Engineer: The target is a DUF1934 domain-containing protein from Candidatus Avoscillospira. The site spans several of its strands and neighbouring loops, and the binder is an 84-residue minibinder.

Target sequence: MKRPVFISLKGTQAYGREEPESIELLTQGTMTGRNGKYAISYEETELTGNAGVTTTFLILNPSRVVLTREGAVRSRMVFAEGIKDESFYDLGFGSLLIGICAQKIEVELGENGGRLHIDYTVEIEQSMSSRNSYEITITPLEEGIPCEEPTEK

Starting binder: SREKILEAAKAMAGFARRQGVSDDDLRRIEKAETEEELIDLAVDAFMRANFLVDLFPFTTPRGKRRFLRDFSEAIIRIAERALQ

This is the structural model for those sequences.
């Protein structure tokens, strides 16, 4: 059902023509699913600044990924290639529009892990603010049989 | 102008209060004297309140501050239009 995995995450963010800034994290979590539909989950800690939060990447198909957070923070973020996901913020004296535009989603995942890549932009009032990417690499957590059984080699 | 900054600061503080910004940060925002100061104070307040953390689940603090600057500037522009 759910299997333990190592998760390598790299997030990048860039503005204008400036060099991207990045952050990397290696953590452990779980992966489930098959036939192109997968769920990848991990517990956030103080190392990520979100202790008490479970983060899930839900891969629905090669062009649609949902990111959810549950626990101390509750949120849902949809990446749908070629579709802008818009939210309005009530300012009291007006409203402000935030748009999330997934530019590219690459899913190279199987039951034994693989790679997920998401390029997206965030717009404020229909003007591009930041360009972002996630690179996620999933590998099985090895529970290998001890090699001391000499026949194994 | 000074009057526009005072109105923008009030508008910013009103929004920030609804986002859970502390009373200390609200007071700082309301006393801003330039647009640059208002944006700096709002960004600090939003960072401390962990505002919009869900849009950037894995980014640097500097990257988040850059977004919050654009967000705060947009608030100011919308507030200016609402006063016309």
């Amino acid at each position: 059902m759910k299997r333990p995995v190592f998760i390598s995450l790299k997030g990048t963010q860039a503005y204008g023509r400036e060099e991207p800034e990045s952050i990397e994290l290696l953590t452990q979590g779980t992966m489930t699913g098959r036939n192109g539909k997968y769920a990848i989950s991990y517990e956030e800690t103080e190392l990520t600044g979100n202790a008490g939060v479970t983060t899930t990447f839900l891969i629905l198909n090669p062009s649609r990924v949902v990111l959810t957070r549950e626990g101390a923070v509750r949120s849902r973020m949809v990446f749908a290639e070629g579709i802008k996901d818009e939210s309005f913020y009530d300012l009291g004296f007006g409203s402000l529009l935030i748009g999330i535009c997934a530019q590219k989603i690459e899913v190279e995942l199987g039951e034994n892990g693989g790679r997920l890549h998401i390029d997206y932009t965030v717009e404020i009032e229909q003007s591009m603010s930041s360009r972002n990417s996630y690179e996620i690499t999933i590998t099985p957590l090895e529970e290998g049989i001890p090699c001391e059984e000499p026949t194994e080699k | 102008s000074r009057e526009k900054i005072l109105e923008a600061a009030k508008a910013m503080a009103g929004f920030a209060r609804r986002q859970g910004v502390s009373d200390d940060d609200l007071r700082r925002i309301e006393k801003a004297e330039t647009e640059e100061e208002l944006i700096d104070l709002a960004v600090d307040a939003f960072m401390r309140a962990n505002f919009l953390v869900d849009l950037f689940p894995f980014t640097t603090p500097r990257g988040k501050r850059r977004f919050l600057r654009d967000f705060s500037e947009a608030i100011i522009r919308i507030a200016e239009r609402a006063l016309q």

Analyst: Every structure and binding outcome here is computed, and none is measured. The binder meets the site with helix 1, helix 4 and the loop leading into helix 4. Each mutant carries replacements in the binder and is compared with the incumbent, the best design so far.

Engineer: Is I78T predicted to make the binder stickier?

Analyst: No, it is modelled as about equally sticky, so the incumbent stays. Ile78 in helix 4 rests against the target's Leu91, Phe93, Leu96 and Glu125. The smaller threonine keeps only Leu91 and Phe93, but binder Ala74 picks up target Leu96, which may compensate.

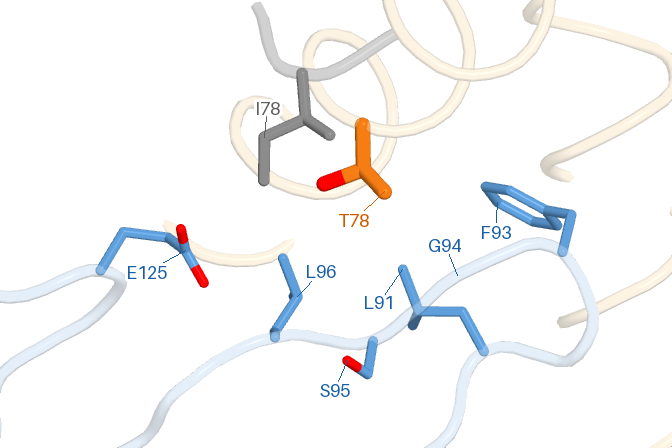
I78T beside target Leu91, Phe93, Leu96 and Glu125, with the old side chain gray, the new one orange and target residues blue. Each close-up shows one of several predicted models, with close polar atoms joined by dashes; a bond that most other predictions lack is treated as absent in the text.

Engineer: Describe how the F67E mutant compares with the incumbent.

Analyst: It is predicted to bind about as well, and is not kept. Helix 4 loses the ring that lies against target Val122, Ile124 and Ser129, but retains its backbone hydrogen bond to target Tyr15. A new salt bridge from binder Asp54 to target Arg69 may offset the loss.

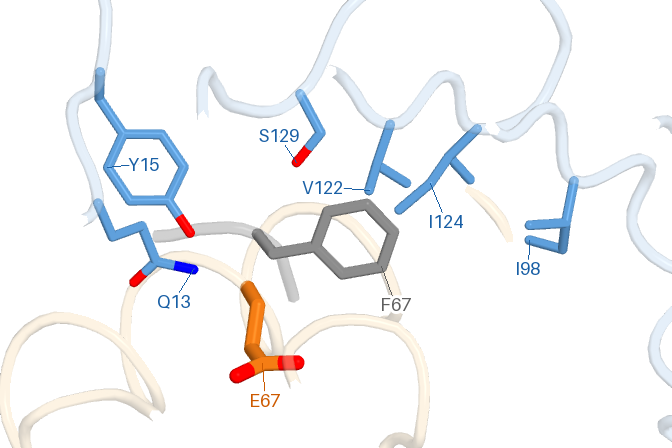
F67E with target Tyr15, Val122, Ile124 and Ser129.

Engineer: What do F15W, R18L, L55I and F67M together do to the strength of the complex?

Analyst: Nothing notable in the prediction, so the incumbent stands. In helix 1, Trp15 still meets target Leu91, while Leu18 loses arginine's hydrogen bond to that residue's backbone. Binder Met67 packs less widely than phenylalanine, but Ile55 in the binder's loop settles against target Ile98 and Val122. Gains and losses may cancel.

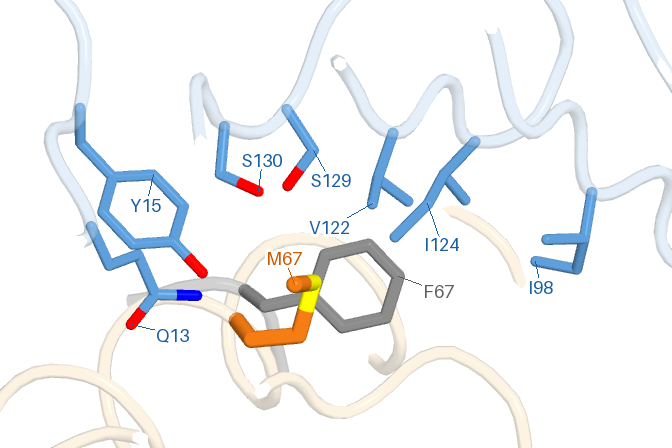
F67M with target Tyr15, Val122, Ile124 and Ser129.

Engineer: Is it correct to say that F58L outperforms the incumbent in predicted binding?

Analyst: It is, and this mutant becomes the incumbent. In the binder's loop, leucine keeps phenylalanine's contacts with target Leu9, Ile23, Leu25 and Tyr134 and adds Lys10 and Gly11. A smaller, branched side chain probably fits these hydrophobic strands more closely than a rigid ring.

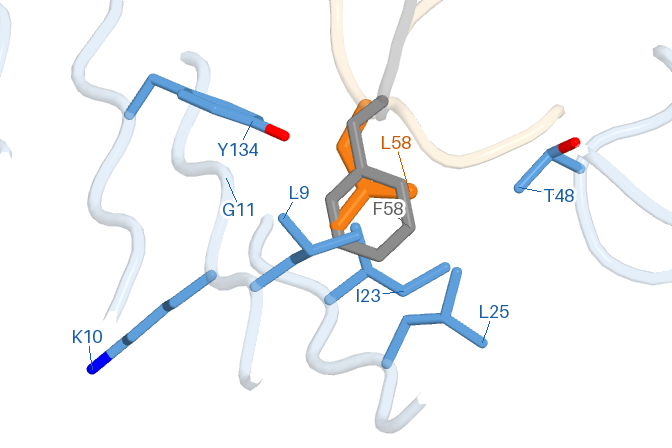
F58L among target Leu9, Lys10, Gly11, Ile23, Leu25 and Tyr134.

Engineer: Is predicted binding affected by F15S, L52M, F71A and I75E?

Analyst: Yes, it is impaired, and the set is dropped. Binder Phe71 sits against target Tyr89, Leu96 and Ile98, whereas alanine hardly reaches the surface. Binder positions 15 and 75 both leave target Leu91, with Glu75 putting a charge beside target Phe93, and binder Met52 trades target Tyr89 for Val73. Lost hydrophobic packing is a likely cause, though no single replacement can be blamed.

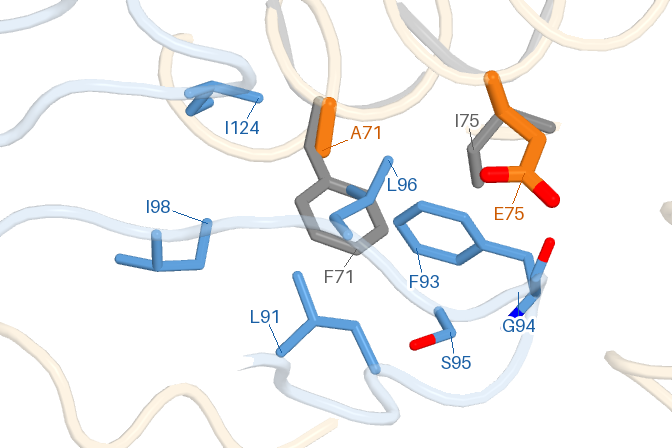
I75E and F71A near target Leu91, Phe93, Leu96 and Ile98.

Engineer: Would the binder bind better or worse after V53E, D70S, I78Y and A79Y?

Analyst: Worse, by prediction, so none is kept. Binder Glu53 gains a salt bridge to target Arg69, and both tyrosines touch target Phe93. However, binder Ser70 loses aspartate's hydrogen bond to target Ser129, and the bonds from binder Thr59 and Gly63 to target Gln13 and Tyr15 disappear. Those losses may outweigh the gains.

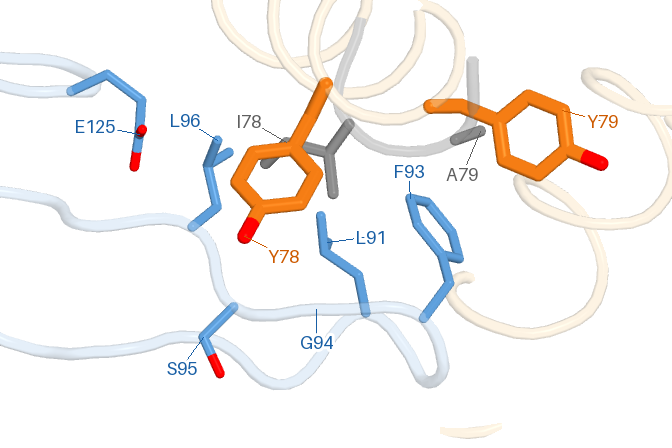
I78Y and A79Y near target Leu91, Phe93, Gly94 and Ser95.

Engineer: Are V53A, D54E, A74K and I78R expected to make it stickier?

Analyst: No, the prediction is less sticky, and the incumbent remains. Binder Arg78 forms a salt bridge with target Glu125 but leaves target Leu96, which binder Lys74 now touches. In the binder's loop, position 54 loses its backbone bond to target Arg69, and Thr59 its bond to target Gln13. The added charge pair apparently cannot make up for the rest.

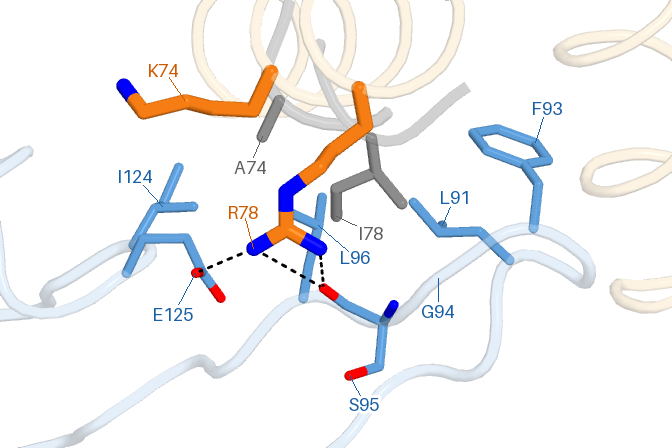
I78R and A74K near target Ser95, Leu96, Ile124 and Glu125.

Engineer: Describe how the D24E mutant binds relative to the incumbent.

Analyst: It is expected to bind much as the incumbent does, and is not adopted. Neither acid at this helix 2 position makes lasting contact with the target, so the extra length probably matters little.

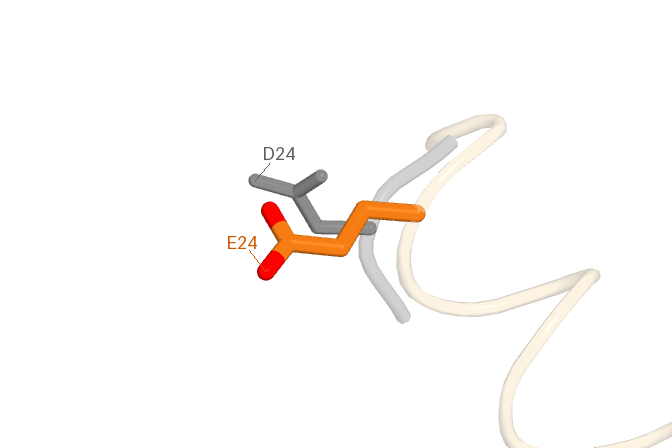
D24E, with no target residue close enough to be drawn.

Engineer: What does F56R do to the strength of the complex?

Analyst: It greatly weakens the modelled complex and is discarded. Phe56 in the binder's loop nestles against target Gln13 and Val122, with its backbone bonded to target Arg69. Arginine touches target Thr48 instead, and the binder shifts position. A flexible, charged side chain seems a poor substitute for the ring.

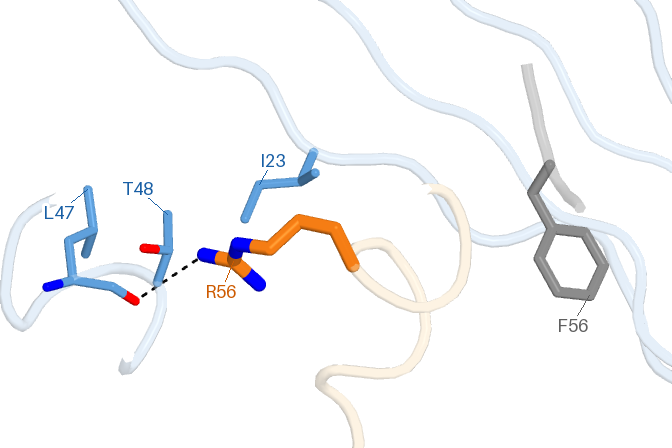
F56R near target Ile23, Leu47 and Thr48, with the old binder laid onto the new pose.

Engineer: Does A82K outperform the incumbent in predicted binding?

Analyst: No, it is on par and is left out. Near the end of helix 4, alanine and lysine both only graze target Phe93. Some contacts lapse elsewhere, including binder Phe67's packing against target Tyr15, without evident cost.

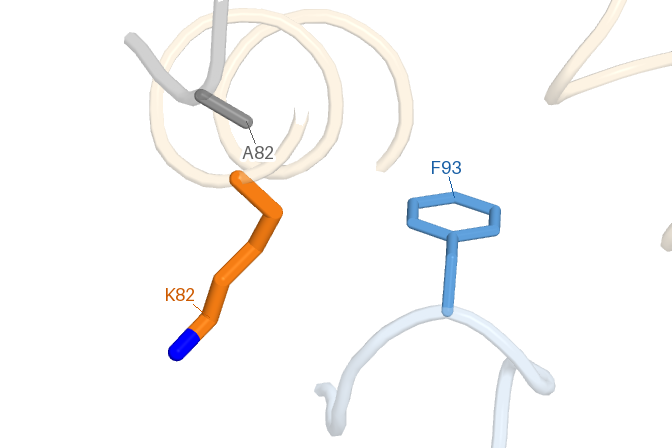
A82K beside target Phe93.

Engineer: Is binding affected by F56L, P57M, F71L and I75Y?

Analyst: Yes, it is predicted to be impaired, so the incumbent stays. Binder Met57 reaches more widely than proline, including to target Met77 and Phe79, but Leu56 scarcely engages, and both positions lose their backbone bonds to target Arg69. In helix 4, Leu71 trades target Tyr89 and Ile98 for Ile124, while Tyr75 adds target Phe93. Wider packing may not compensate for a loosened loop.

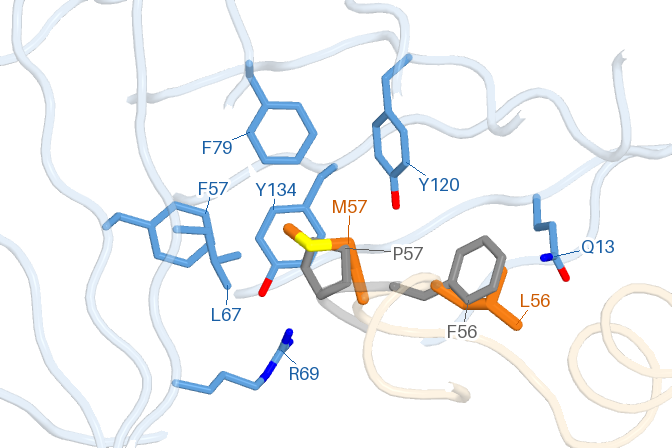
P57M and F56L among target Gln13, Phe57, Leu67, Arg69 and Tyr134.

Engineer: Would binding be better or worse after R18E, L55I, F67L and F71D?

Analyst: Far worse in the prediction, and the set is rejected. Binder Asp71 gives up aromatic packing and brings a charge near the target's hydrophobic Leu96 and Ile98, where shedding water is probably costly. Binder Glu18 cannot donate arginine's hydrogen bonds to the backbone of target Asp90 and Leu91, and binder Leu67 retains only target Ile124. Binder Ile55 adds target Val122, but the individual effects cannot be separated.

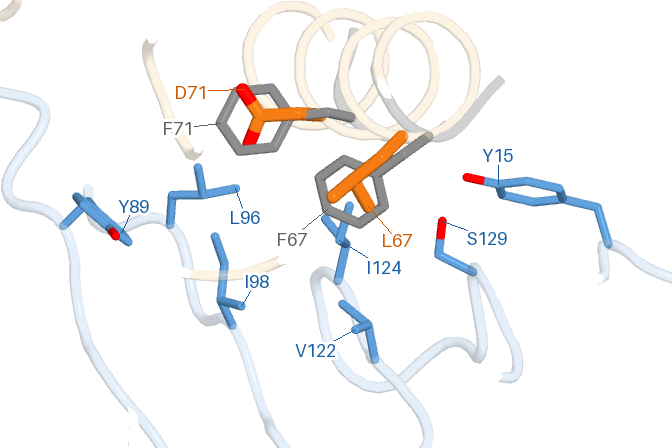
F67L and F71D near target Tyr15, Tyr89, Leu96, Ile98 and Ile124.

Engineer: Are D54E, F56L, R62Q and D70N predicted to make it stickier?

Analyst: No, it is modelled as less sticky, so they are dropped. Binder Leu56 again makes only glancing contact, and positions 54 and 56 lose their backbone bonds to target Arg69. Binder Gln62 loses the salt bridge to target Glu21, while binder Asn70 keeps the hydrogen bond to target Ser129. The loop is again a plausible, unproven cause.

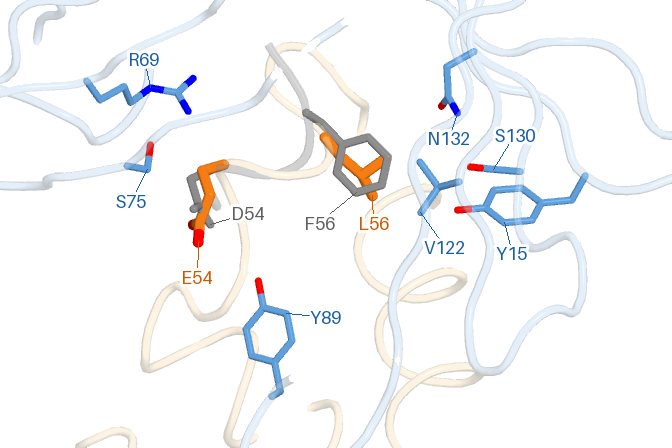
F56L and D54E near target Arg69, Ser75, Val122 and Asn132.

Engineer: Describe how the mutant with A11L, L52D, D54G and R62W compares.

Analyst: It is predicted to bind more tightly and becomes the incumbent. Binder Leu11 still meets target Phe93, and binder Trp62 lies against target Glu21 without arginine's salt bridge. Binder Asp52 and Gly54 largely let go of the target, yet binder Phe15 and Val53 gain target Tyr89, and the backbone of binder Leu55 bonds to target Tyr120. Glycine's flexibility might let the loop settle better, but the credit belongs to the whole set.

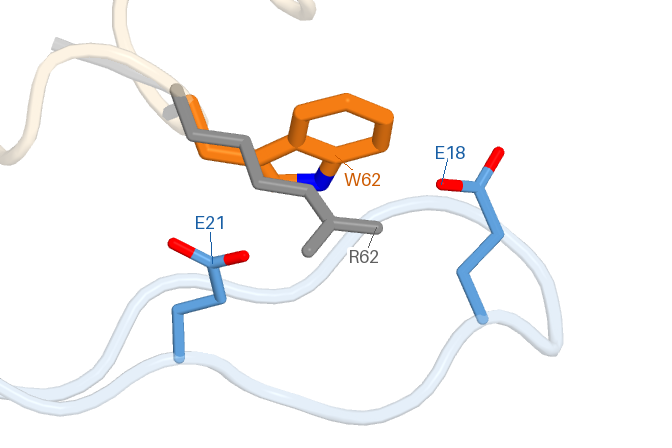
R62W beside target Glu18 and Glu21.

Engineer: What does A82S do to the strength of the complex?

Analyst: Nothing notable is predicted, so alanine stays. Serine likewise only brushes target Phe93, which suggests that this end of helix 4 contributes little.

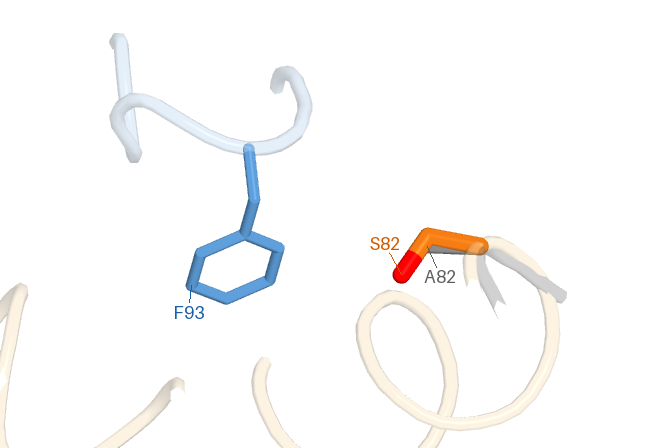
A82S beside target Phe93.

Engineer: Is it correct to say that L58V outperforms the incumbent in predicted binding?

Analyst: No, performance is on par, and leucine stays. Valine loses target Leu9 and Glu24 but keeps Ile23 and Leu25, and it packs against Tyr134 while preserving the backbone bond to it. Either branched hydrophobic side chain seems to suit this patch.

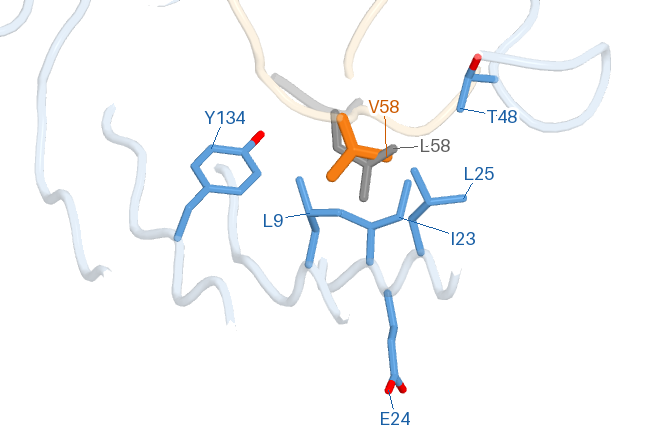
L58V among target Leu9, Ile23, Glu24, Leu25 and Tyr134.

Engineer: Is binding affected by I75K?

Analyst: Yes, it is predicted to be severely impaired, and the mutant is discarded. Ile75 in helix 4 rests on target Leu91. With lysine, the binder cannot be placed reliably, so there are no new contacts to interpret. A charge against that hydrophobic loop is a plausible cause.

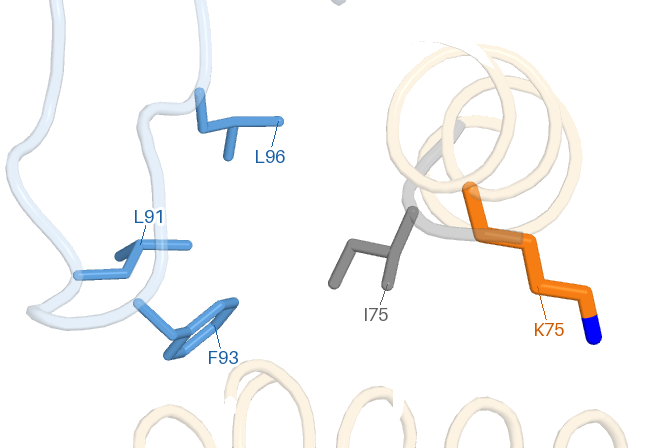
I75K near target Leu91, Phe93 and Leu96.

Engineer: Would the binder bind better or worse after A74F?

Analyst: Much worse, by prediction, so alanine stays. Ala74 in helix 4 sits against target Leu96, and the mutant's position on the target is uncertain. The ring may be too bulky there. Lysine at this position also belongs to a set with weaker predicted binding, which fits that reading without proving it.

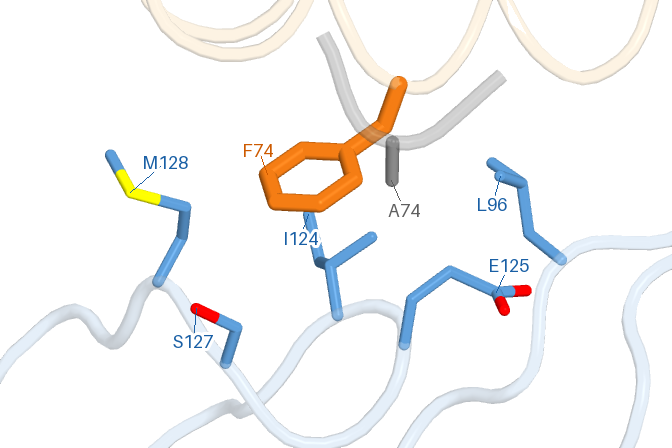
A74F near target Leu96, Ile124 and Glu125.

Engineer: Is L11S expected to make it stickier?

Analyst: No, it is computed to be about equally sticky and is not kept. Serine in helix 1 still touches target Phe93, as binder Ile75 now does too. Leucine's bulk therefore seems dispensable here.

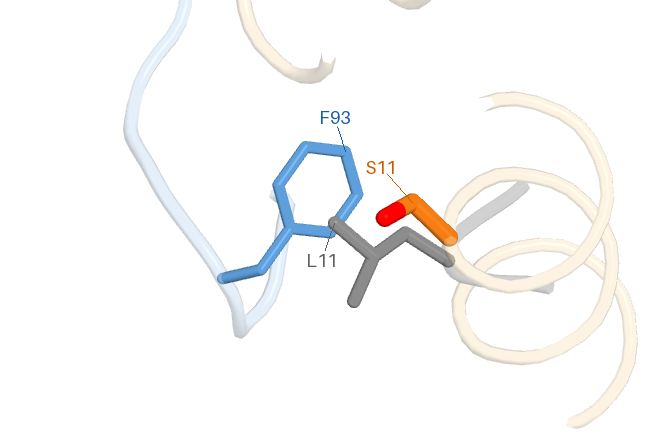
L11S beside target Phe93.

Engineer: Which design comes out best overall?

Analyst: The one carrying F58L together with A11L, L52D, D54G and R62W. It is predicted to bind far better than the start, with a confidently modelled interface.

Its sequence is: SREKILEAAKLMAGFARRQGVSDDDLRRIEKAETEEELIDLAVDAFMRANFDVGLFPLTTPWGKRRFLRDFSEAIIRIAERALQ

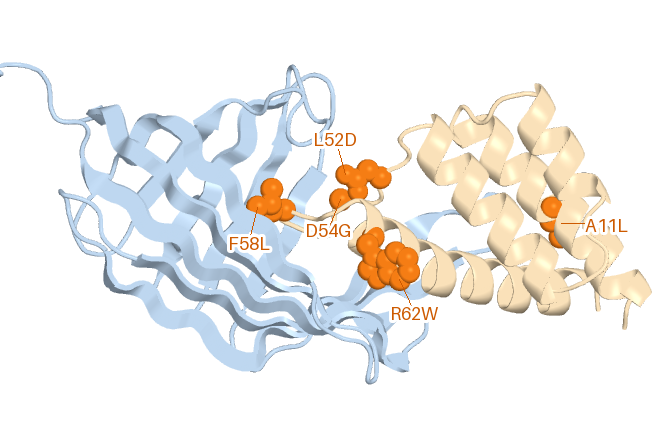
The whole final complex, with the target pale blue, the binder pale orange and side chains that differ from the start as orange spheres.

Engineer: What does this target want from a binder?

Analyst: The predictions favor a loop fitted closely to the target's strands. That means binder Phe56 against target Gln13 and Val122, backbone bonds from binder Phe56 and Pro57 to target Arg69, and leucine or valine at binder position 58. Along helix 4, they favor a small Ala74 against target Leu96 and a hydrophobic Ile75 against target Leu91. Binder Phe71 also looks worth keeping, as do Asp52, Gly54 and Trp62, though that evidence comes only from combined replacements.

Binder positions 11, 24 and 82 tolerate the replacements tried, while 67 accepts glutamate and 78 threonine. The predictions argue against arginine at 56, charge at 75 and probably 71, a bulky ring at 74, and trading the loop's hydrogen bonds for extra contacts elsewhere.